The site on this putative nucleic-acid-binding protein poses a mixed chemical problem: isoleucine, valine and tyrosine side chains offer a nonpolar surface, but acidic residues and exposed backbone lie among them. A binder has to cover the former without stranding the latter.

Target sequence: MIGLDTNVLIRYIVQDDELQARLASDLIENQCSTENPAFINEITLCEIVWVLKRAYRYDKTVILTILKQLLSISEVCISSRTAAWAAYSDYEIGNADFSDYFIARINKKAGCPFTFTFDKKACQNGNFKLLSS

Starting minibinder, 83 residues: PPPEGSGDWYWRRKASVRATISAVRRRLAAAGGDEELRYRLREELAILRAQKLSLLMRADRVSAEEERASGASSEPRQRYRRQ

Predicted complex (target, then binder):
Amino acid sequence: MIGLDTNVLIRYIVQDDELQARLASDLIENQCSTENPAFINEITLCEIVWVLKRAYRYDKTVILTILKQLLSISEVCISSRTAAWAAYSDYEIGNADFSDYFIARINKKAGCPFTFTFDKKACQNGNFKLLSS
Amino acid sequence: PPPEGSGDWYWRRKASVRATISAVRRRLAAAGGDEELRYRLREELAILRAQKLSLLMRADRVSAEEERASGASSEPRQRYRRQ
């Protein structure tokens, strides 16, 4: 199983560095397989979305499409994939960050009925409670 | 045309996406100083590359399953044979 960090995936998707994009493409396309799958964890998924949004300024619709494609690859091992799909759906209709929704869905799977937050936008989602005075 | 969802169907779709990537790259190179068009074309390329990856991985798995089902091989498919 081959772990992929955020920057390797970003170079593959964005290809703004020709050498690193080639190296990332070779690793992902030729060395990852069903017998030796790529592994993407919760931190990496959140970082990809953040980097595409903040560094590359991609529109949310574009980010959602890319995220859906990554989550759809059954041949890649994705940590907490079910929670990630639920967070994807929350992000699609919500106004908070993807990582907020992913945190709440991971917590829900761990047995938390809700997650406290200071983020009023996140509280529009029923998995959150606003922590206020 | 190959049946929807077969290995050949996924390989054809991957090839079509690859051709589209090449066309969008040519449009980006020709966009000049139109910064809004350049940003939109870069976003489109990112989507297409993620789609190409998804199709590649699925095509490889489905083709391997088809080969086992046809009796072409009783052994798991080895990745290095695809080079």
């Amino acid at each position: 199983m081959i772990g992929l960090d955020t920057n390797v995936l970003i170079r593959y998707i964005v290809q703004d560095d020709e050498l690193q994009a080639r190296l990332a493409s070779d690793l992902i396309e030729n060395q990852c397989s069903t017998e030796n799958p790529a592994f993407i964890n919760e931190i990496t998924l959140c970082e990809i979305v953040w980097v595409l949004k903040r560094a590359y300024r991609y529109d949310k619709t574009v980010i959602l499409t890319i995220l859906k494609q990554l989550l759809s690859i059954s041949e890649v091992c994705i940590s907490s994939r079910t929670a990630a799909w639920a967070a994807y759906s929350d992000y699609e209709i919500g106004n908070a960050d993807f990582s907020d929704y992913f945190i709440a869905r991971i917590n829900k799977k761990a047995g938390c009925p809700f997650t406290f937050t200071f983020d009023k936008k996140a509280c529009q989602n029923g998995n959150f409670k606003l922590l206020s005075s | 045309p190959p049946p929807e969802g077969s290995g050949d169907w996924y390989w054809r779709r991957k090839a079509s996406v690859r051709a589209t990537i090449s066309a969008v790259r040519r449009r980006l190179a020709a966009a000049g100083g139109d910064e809004e068009l350049r940003y939109r074309l870069r976003e489109e390329l990112a989507i297409l590359r993620a789609q190409k990856l998804s199709l590649l991985m699925r095509a490889d798995r489905v083709s391997a399953e088809e080969e086992r089902a046809s009796g072409a091989s009783s052994e798991p498919r080895q990745r290095y044979r695809r080079q």

All structures and binding effects here are computed predictions, not measurements. The binder meets the target mainly through its second helix. Each trial edits the baseline, meaning the best design so far, and every edit is to the binder.

Trial 1 is R61H, in helix 2, where Arg61 lies against target Glu75 and forms a salt bridge with it. Against the baseline, R61H is predicted to be worse. No reliable complex emerges; a shorter, mostly neutral histidine probably cannot maintain the charge pair.

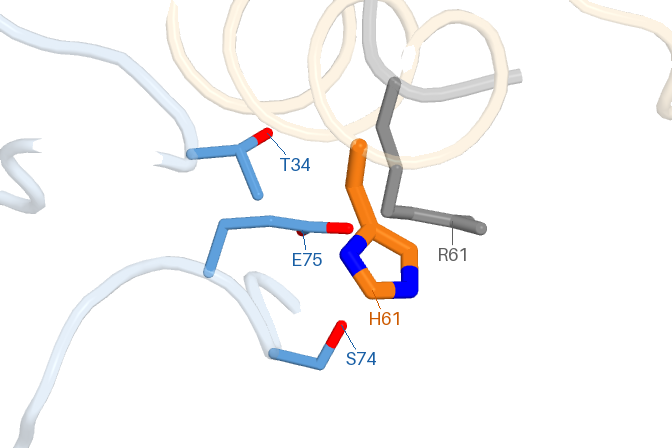
R61H, with the old side chain gray, the new one orange, and target Thr34, Ser74 and Glu75 blue. In every panel, a dashed line is a polar contact in that particular model; the text counts only contacts that most of the models share.

Trial 2 pairs R42I with E43A. Arg42 grazes target Tyr58, while Glu43 rests on target Tyr58 and Val62 and hydrogen-bonds to the backbone of Asp59, close to that residue's negative charge. Predicted binding holds steady, and the baseline stays. Ile42 settles against Tyr58, Ala43 keeps the nonpolar contacts, and binder Tyr39 picks up the Asp59 backbone, so gains may offset losses.

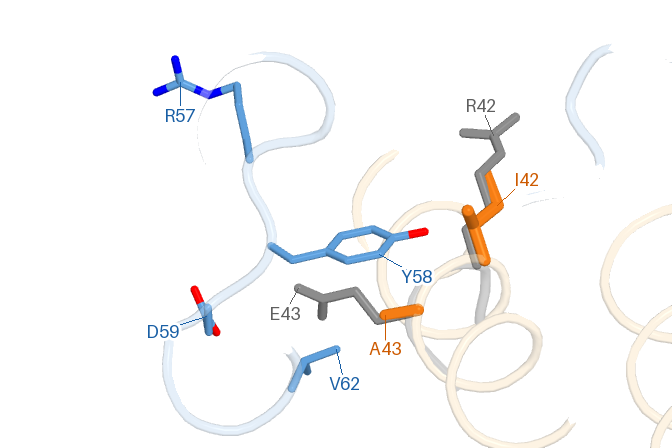
R42I and E43A beside target Arg57, Tyr58, Asp59 and Val62.

Trial 3, I47Y, changes a helix 2 residue seated against target Val62 and Thr65. The modelled result is a large regression from the baseline. The variant has no dependable placement, which suggests that this seat is too tight for an aromatic ring.

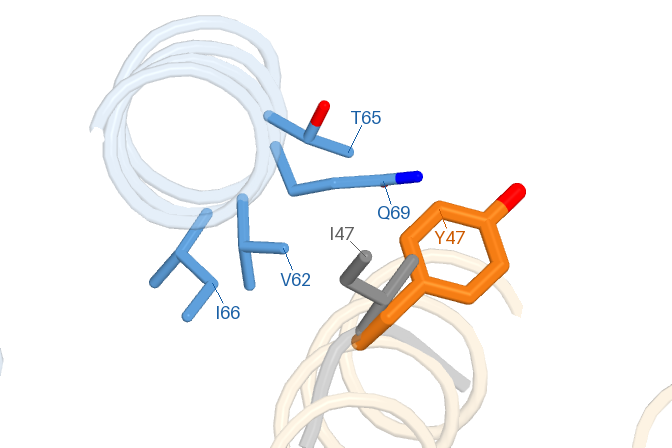
I47Y with target Val62, Thr65, Ile66 and Gln69.

Trial 4 combines Q51N and R58Q. Gln51 only brushes target Gln69, as Arg58 does target Ser72 and Glu75. Of baseline and variant, neither is the better predicted binder, so the edits are dropped. Asn51 makes a backbone hydrogen bond with Gln69, Gln58 stays marginal, and binder Met57 reaches target Cys32. These adjustments seem to add little overall.

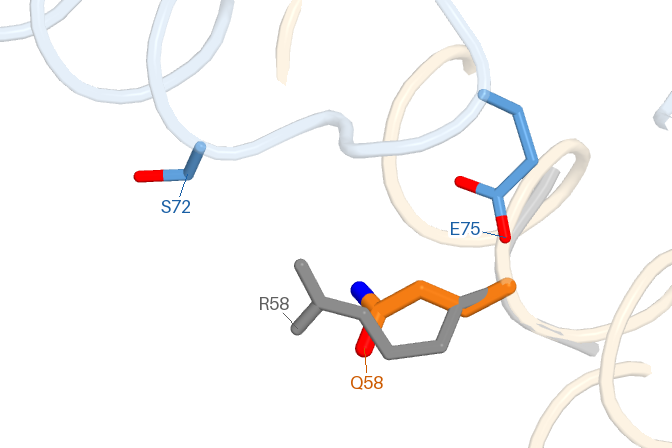
R58Q near target Ser72 and Glu75.

Trial 5 makes E43R and R58L, replacing the glutamate beside target Tyr58, Asp59 and Val62 and the arginine skirting Ser72 and Glu75. The pair computes as worse than the baseline. No trustworthy structure results. Arginine might complement Asp59 yet be too long for the space, though neither edit is tested alone.

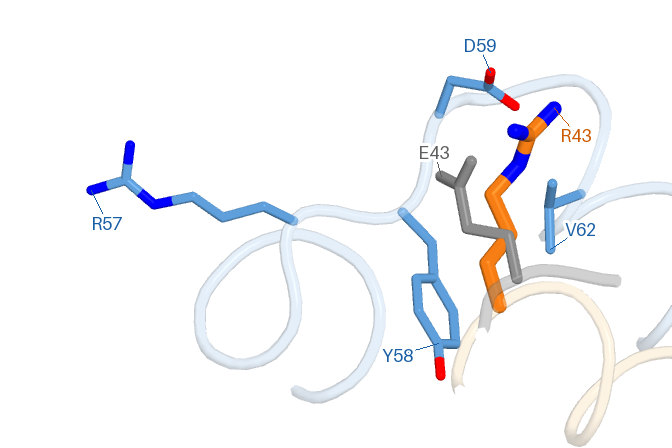
E43R among target Arg57, Tyr58, Asp59 and Val62.

Trial 6 brings V24T in helix 1 and R79Y in helix 3, where neither original residue has a lasting target contact. Predicted binding improves greatly, and both edits enter the baseline. The new residues also stay off the target, but binder Tyr39 gains hydrogen bonds to the backbone and side chain of target Asp59, and binder Asp60 meets target Ser33. The effect may be indirect, through how the helices settle; the contacts do not reveal which edit matters.

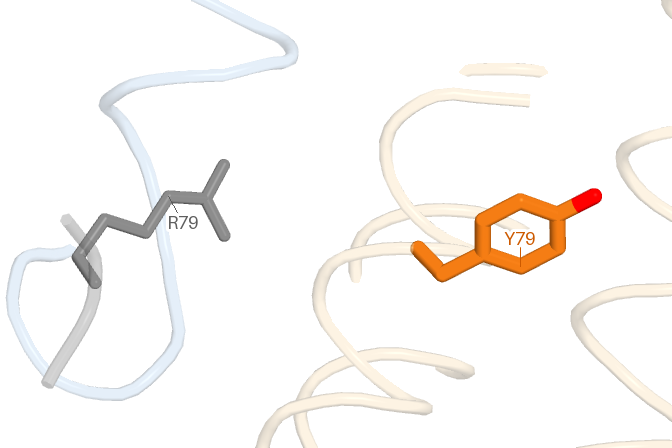
R79Y, with the old binder laid onto the new pose and no target residue near enough to draw.

Trial 7 is R42Y, at the helix 2 arginine that lightly touches target Tyr58. The prediction is a steep regression from the baseline. Tyr42 engages Tyr58 no more closely, and binder Tyr39 loses its bond to the target's Asp59 side chain. The ring may disturb its neighbour while adding nothing itself.

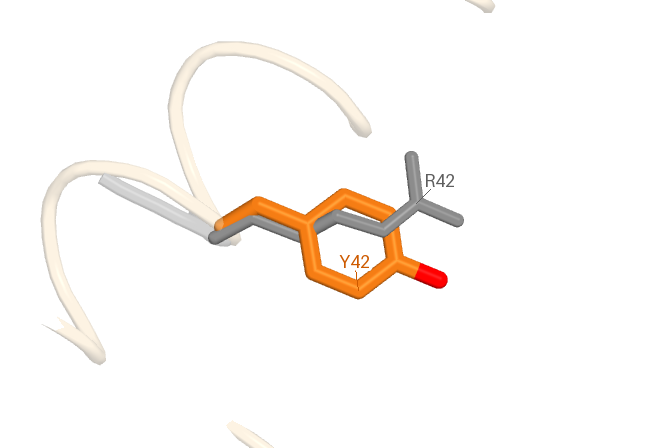
R42Y, with no target residue close enough to show.

Trial 8, Q51E, puts a charge where glutamine skims target Gln69. Of the two designs, the baseline is by far the better predicted binder. Glu51 makes a backbone hydrogen bond with Gln69 and binder Ala50 meets target Ile66, but binder Asp60 lets go of target Ser33 and Thr34. Extra negative charge near an acidic site may shift the helix.

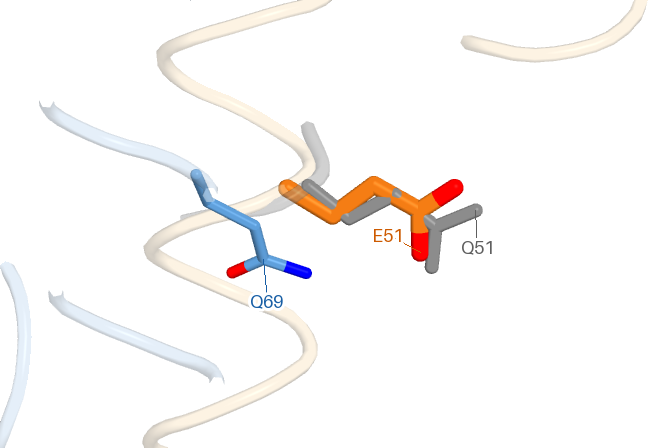
Q51E beside target Gln69.

Trial 9 is L56R, at a helix 2 leucine lying against target Glu29. Relative to the baseline, it is predicted to be far worse. No credible binding arrangement appears, despite the opposite charges. Leucine's compact nonpolar shape probably matters more than a possible salt bridge.

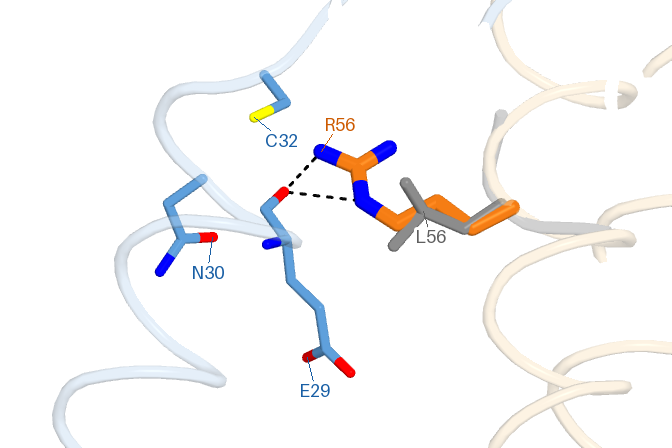
L56R with target Glu29, Asn30 and Cys32.

Trial 10, K52Y, replaces the lysine that forms a salt bridge with target Glu29. Modelled binding deteriorates sharply. Tyr52 leans on Glu29, while binder Arg49 leaves the backbone of target Ile13 and Val14 for Tyr12 and Ser25. Binder Tyr39 also loses the target's Asp59 backbone. The likely cost is rearrangement around the bulky ring.

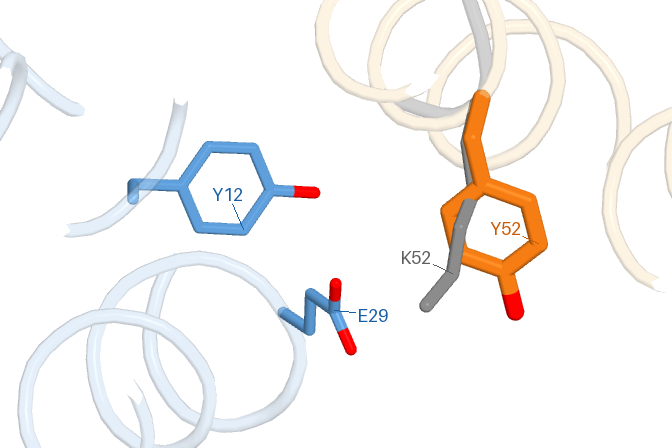
K52Y with target Tyr12 and Glu29.

Trial 11 joins E43R, at the contact with target Tyr58, Asp59 and Val62, to Q51L, on the fringe of target Gln69. The computed result is a major regression from the baseline. The binder cannot be placed with confidence. Arg43 is the suspect shared with trial 5, but Leu51 may contribute.

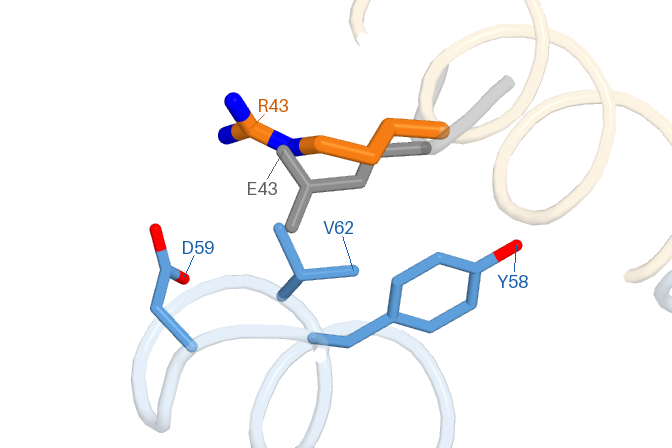
E43R beside target Tyr58, Asp59 and Val62.

Trial 12 makes A46I and R81F. Ala46 sits against target Tyr58, and Arg81, in helix 3, grazes target Asn30, Cys32 and Ser33. Between baseline and variant, the predictions favor the baseline. Ile46 reaches target Ile13, Val14, Tyr58, Val62 and Ile66, Phe81 finds no steady partner, and binder Arg68 pairs with target Glu35. However, binder Tyr39 and Glu43 lose their bonds to the backbone of target Arg57 and Asp59. Isoleucine may wedge the helix off that loop, although its effect is not isolated.

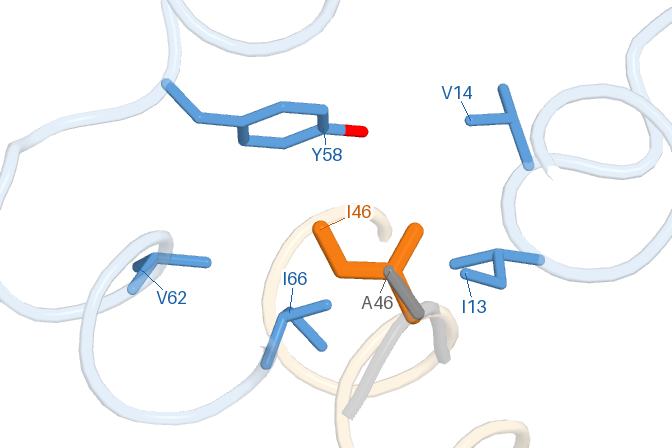
A46I among target Ile13, Val14, Tyr58, Val62 and Ile66.

Trial 13 combines E43F and R58M. Glu43 contacts target Tyr58, Asp59 and Val62, and in this baseline Arg58 forms a salt bridge with target Glu75. The pair is predicted to be much worse than the baseline. With no reliable structure, crowding at 43 and a lost charge pair at 58 are both plausible causes.

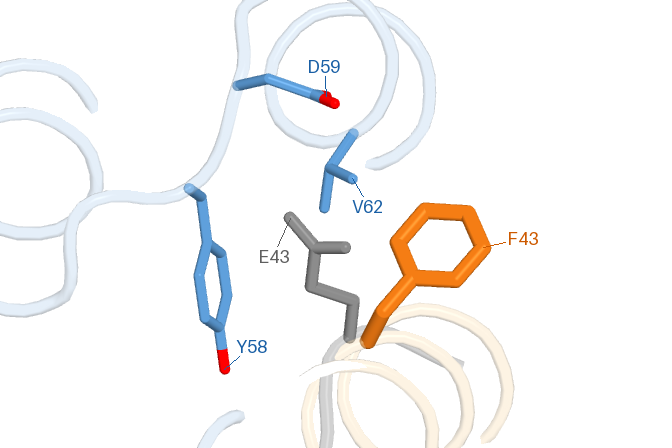
E43F with target Tyr58, Asp59 and Val62.

Trial 14 is M57V, at the helix 2 methionine spanning target Ile28, Ile73 and Glu75. Expected binding falls far below the baseline. No settled complex is found; short, branched valine probably cannot reach across this surface.

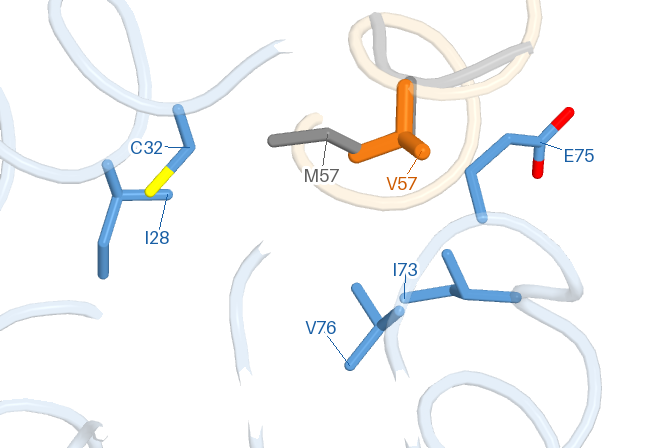
M57V with target Ile28, Cys32, Ile73, Glu75 and Val76.

Trial 15 tries M57H against the same target residues, Ile28, Ile73 and Glu75. It registers as a large predicted regression. His57 hydrogen-bonds to the backbone of target Glu29 and stays on Glu75, but leaves both isoleucines. Binder Ser54 trades target Ile73 for Gln69, and binder Tyr39 releases target Asp59. New polar bonds apparently do not replace methionine's nonpolar coverage.

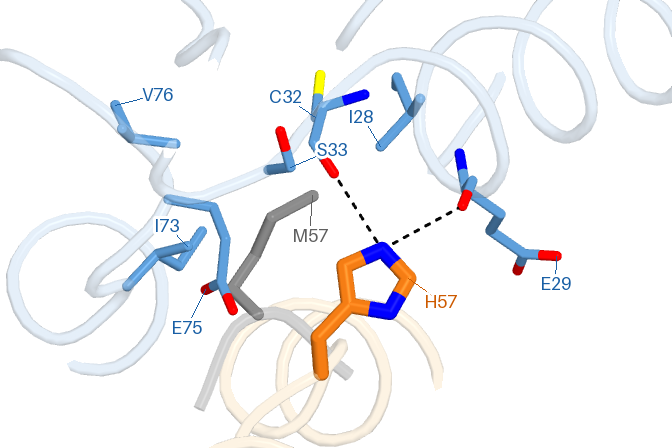
M57H amid target Ile28, Glu29, Cys32, Ile73 and Glu75.

Trial 16, K52A, trims the lysine paired with target Glu29. Neither design is the better predicted binder, and the baseline keeps Lys52. Ala52 has no lasting target contact, but binder Arg18 takes over the salt bridge, which may explain the tolerance. This suggests that tyrosine's bulk, more than the missing charge, was the trouble in trial 10.

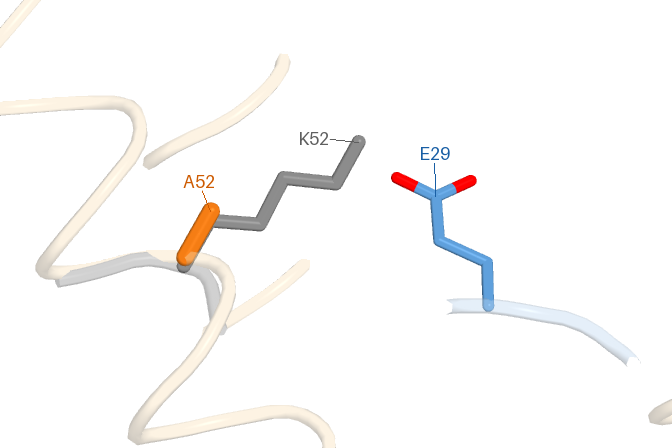
K52A near target Glu29.

Trial 17 is R49N. Arg49, in helix 2, hydrogen-bonds to the backbone of target Ile13 and Val14 and lies against Ile13 and Gln15. Against the baseline, R49N is predicted to be better, and it is carried forward. Asn49 retains only the backbone bond and packing at Ile13. A shorter side chain may hold that contact while giving up less freedom of motion.

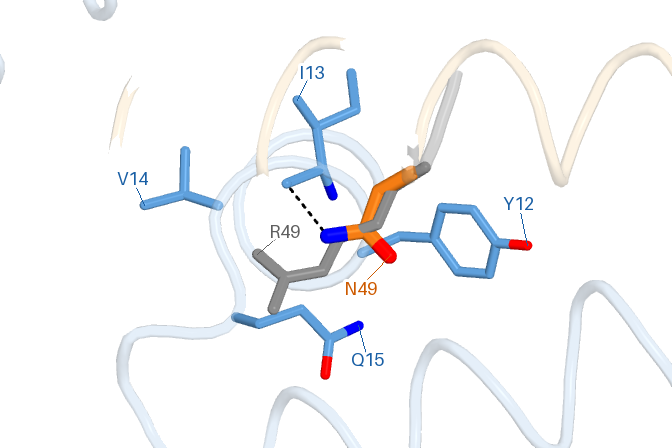
R49N with target Tyr12, Ile13, Val14 and Gln15.

Trial 18, Y39H, changes the helix 2 tyrosine that now hydrogen-bonds to target Asp59 and the backbone of Arg57. Predicted binding improves, and His39 joins the baseline. It keeps the backbone bond and nestles against Arg57, while the Asp59 bond goes, as do contacts from binder Asp60 to target Ser33 and from binder Arg61 to target Thr34. The smaller ring may fit this loop better, though the contacts alone do not explain the gain.

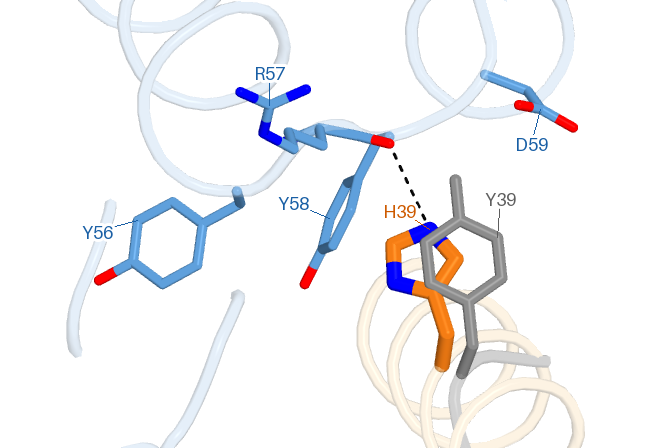
Y39H beside target Tyr56, Arg57, Tyr58 and Asp59.

Trial 19 is N49K, replacing the asparagine that touches target Ile13 and bonds to its backbone. The modelled outcome is a severe regression from the baseline. Lys49 turns to target Tyr12, Gln15 and Ser25 and forms a salt bridge with Glu29. It gives up the Ile13 backbone bond available to both arginine and asparagine, which is probably the more valuable interaction.

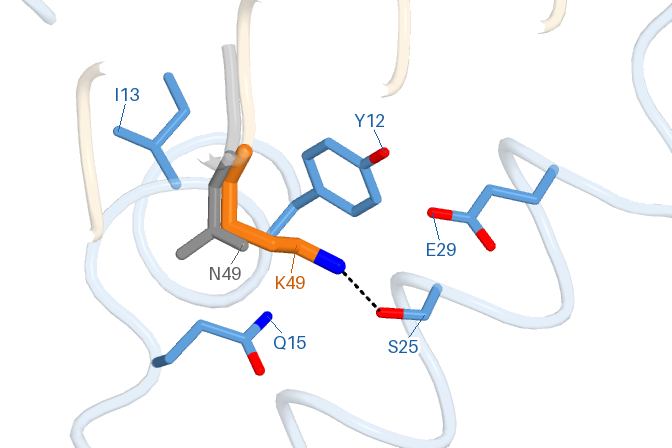
N49K with target Tyr12, Ile13, Gln15, Ser25 and Glu29.

The best design is the trial 18 variant, carrying V24T, Y39H, R49N and R79Y. It is predicted to bind far better than the start, with a confidently modelled interface.

Final sequence: PPPEGSGDWYWRRKASVRATISATRRRLAAAGGDEELRHRLREELAILNAQKLSLLMRADRVSAEEERASGASSEPRQYYRRQ

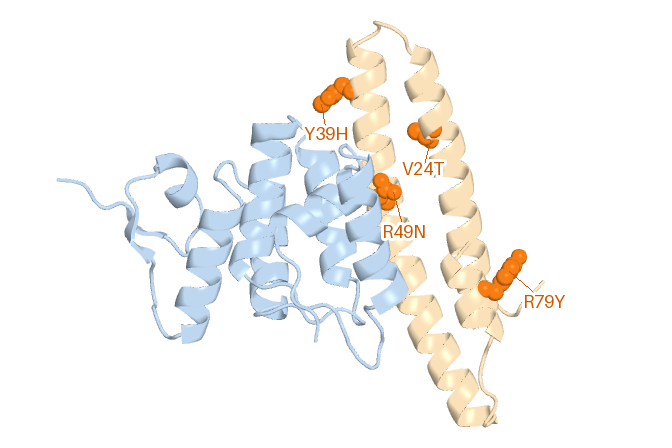
The final complex, with the target pale blue, the binder pale orange and the side chains changed from the start as orange spheres.

The predictions favor a binder that lays one helix across this site with closely fitted nonpolar side chains: Ile47 on target Val62 and Thr65, Leu56 on target Glu29, and a long, flexible Met57 on target Ile73 and Glu75. Binder Ala46 probably suits target Tyr58 by being small. Binder Ala50, Leu53 and Ser54 complete this face but are untested.

Around that core, they favor compact polar residues that bond to target backbone, His39 at Arg57 and Asn49 at Ile13, plus a positive Arg61 facing target Glu75. Off the interface, binder Thr24 and Tyr79 are favored as a pair. The predictions argue against tyrosine at binder positions 42, 47 or 52, lysine at 49, glutamate at 51, arginine at 56, valine or histidine at 57, and histidine at 61. Large residues at 43 are also suspect, although they are tried only alongside other edits.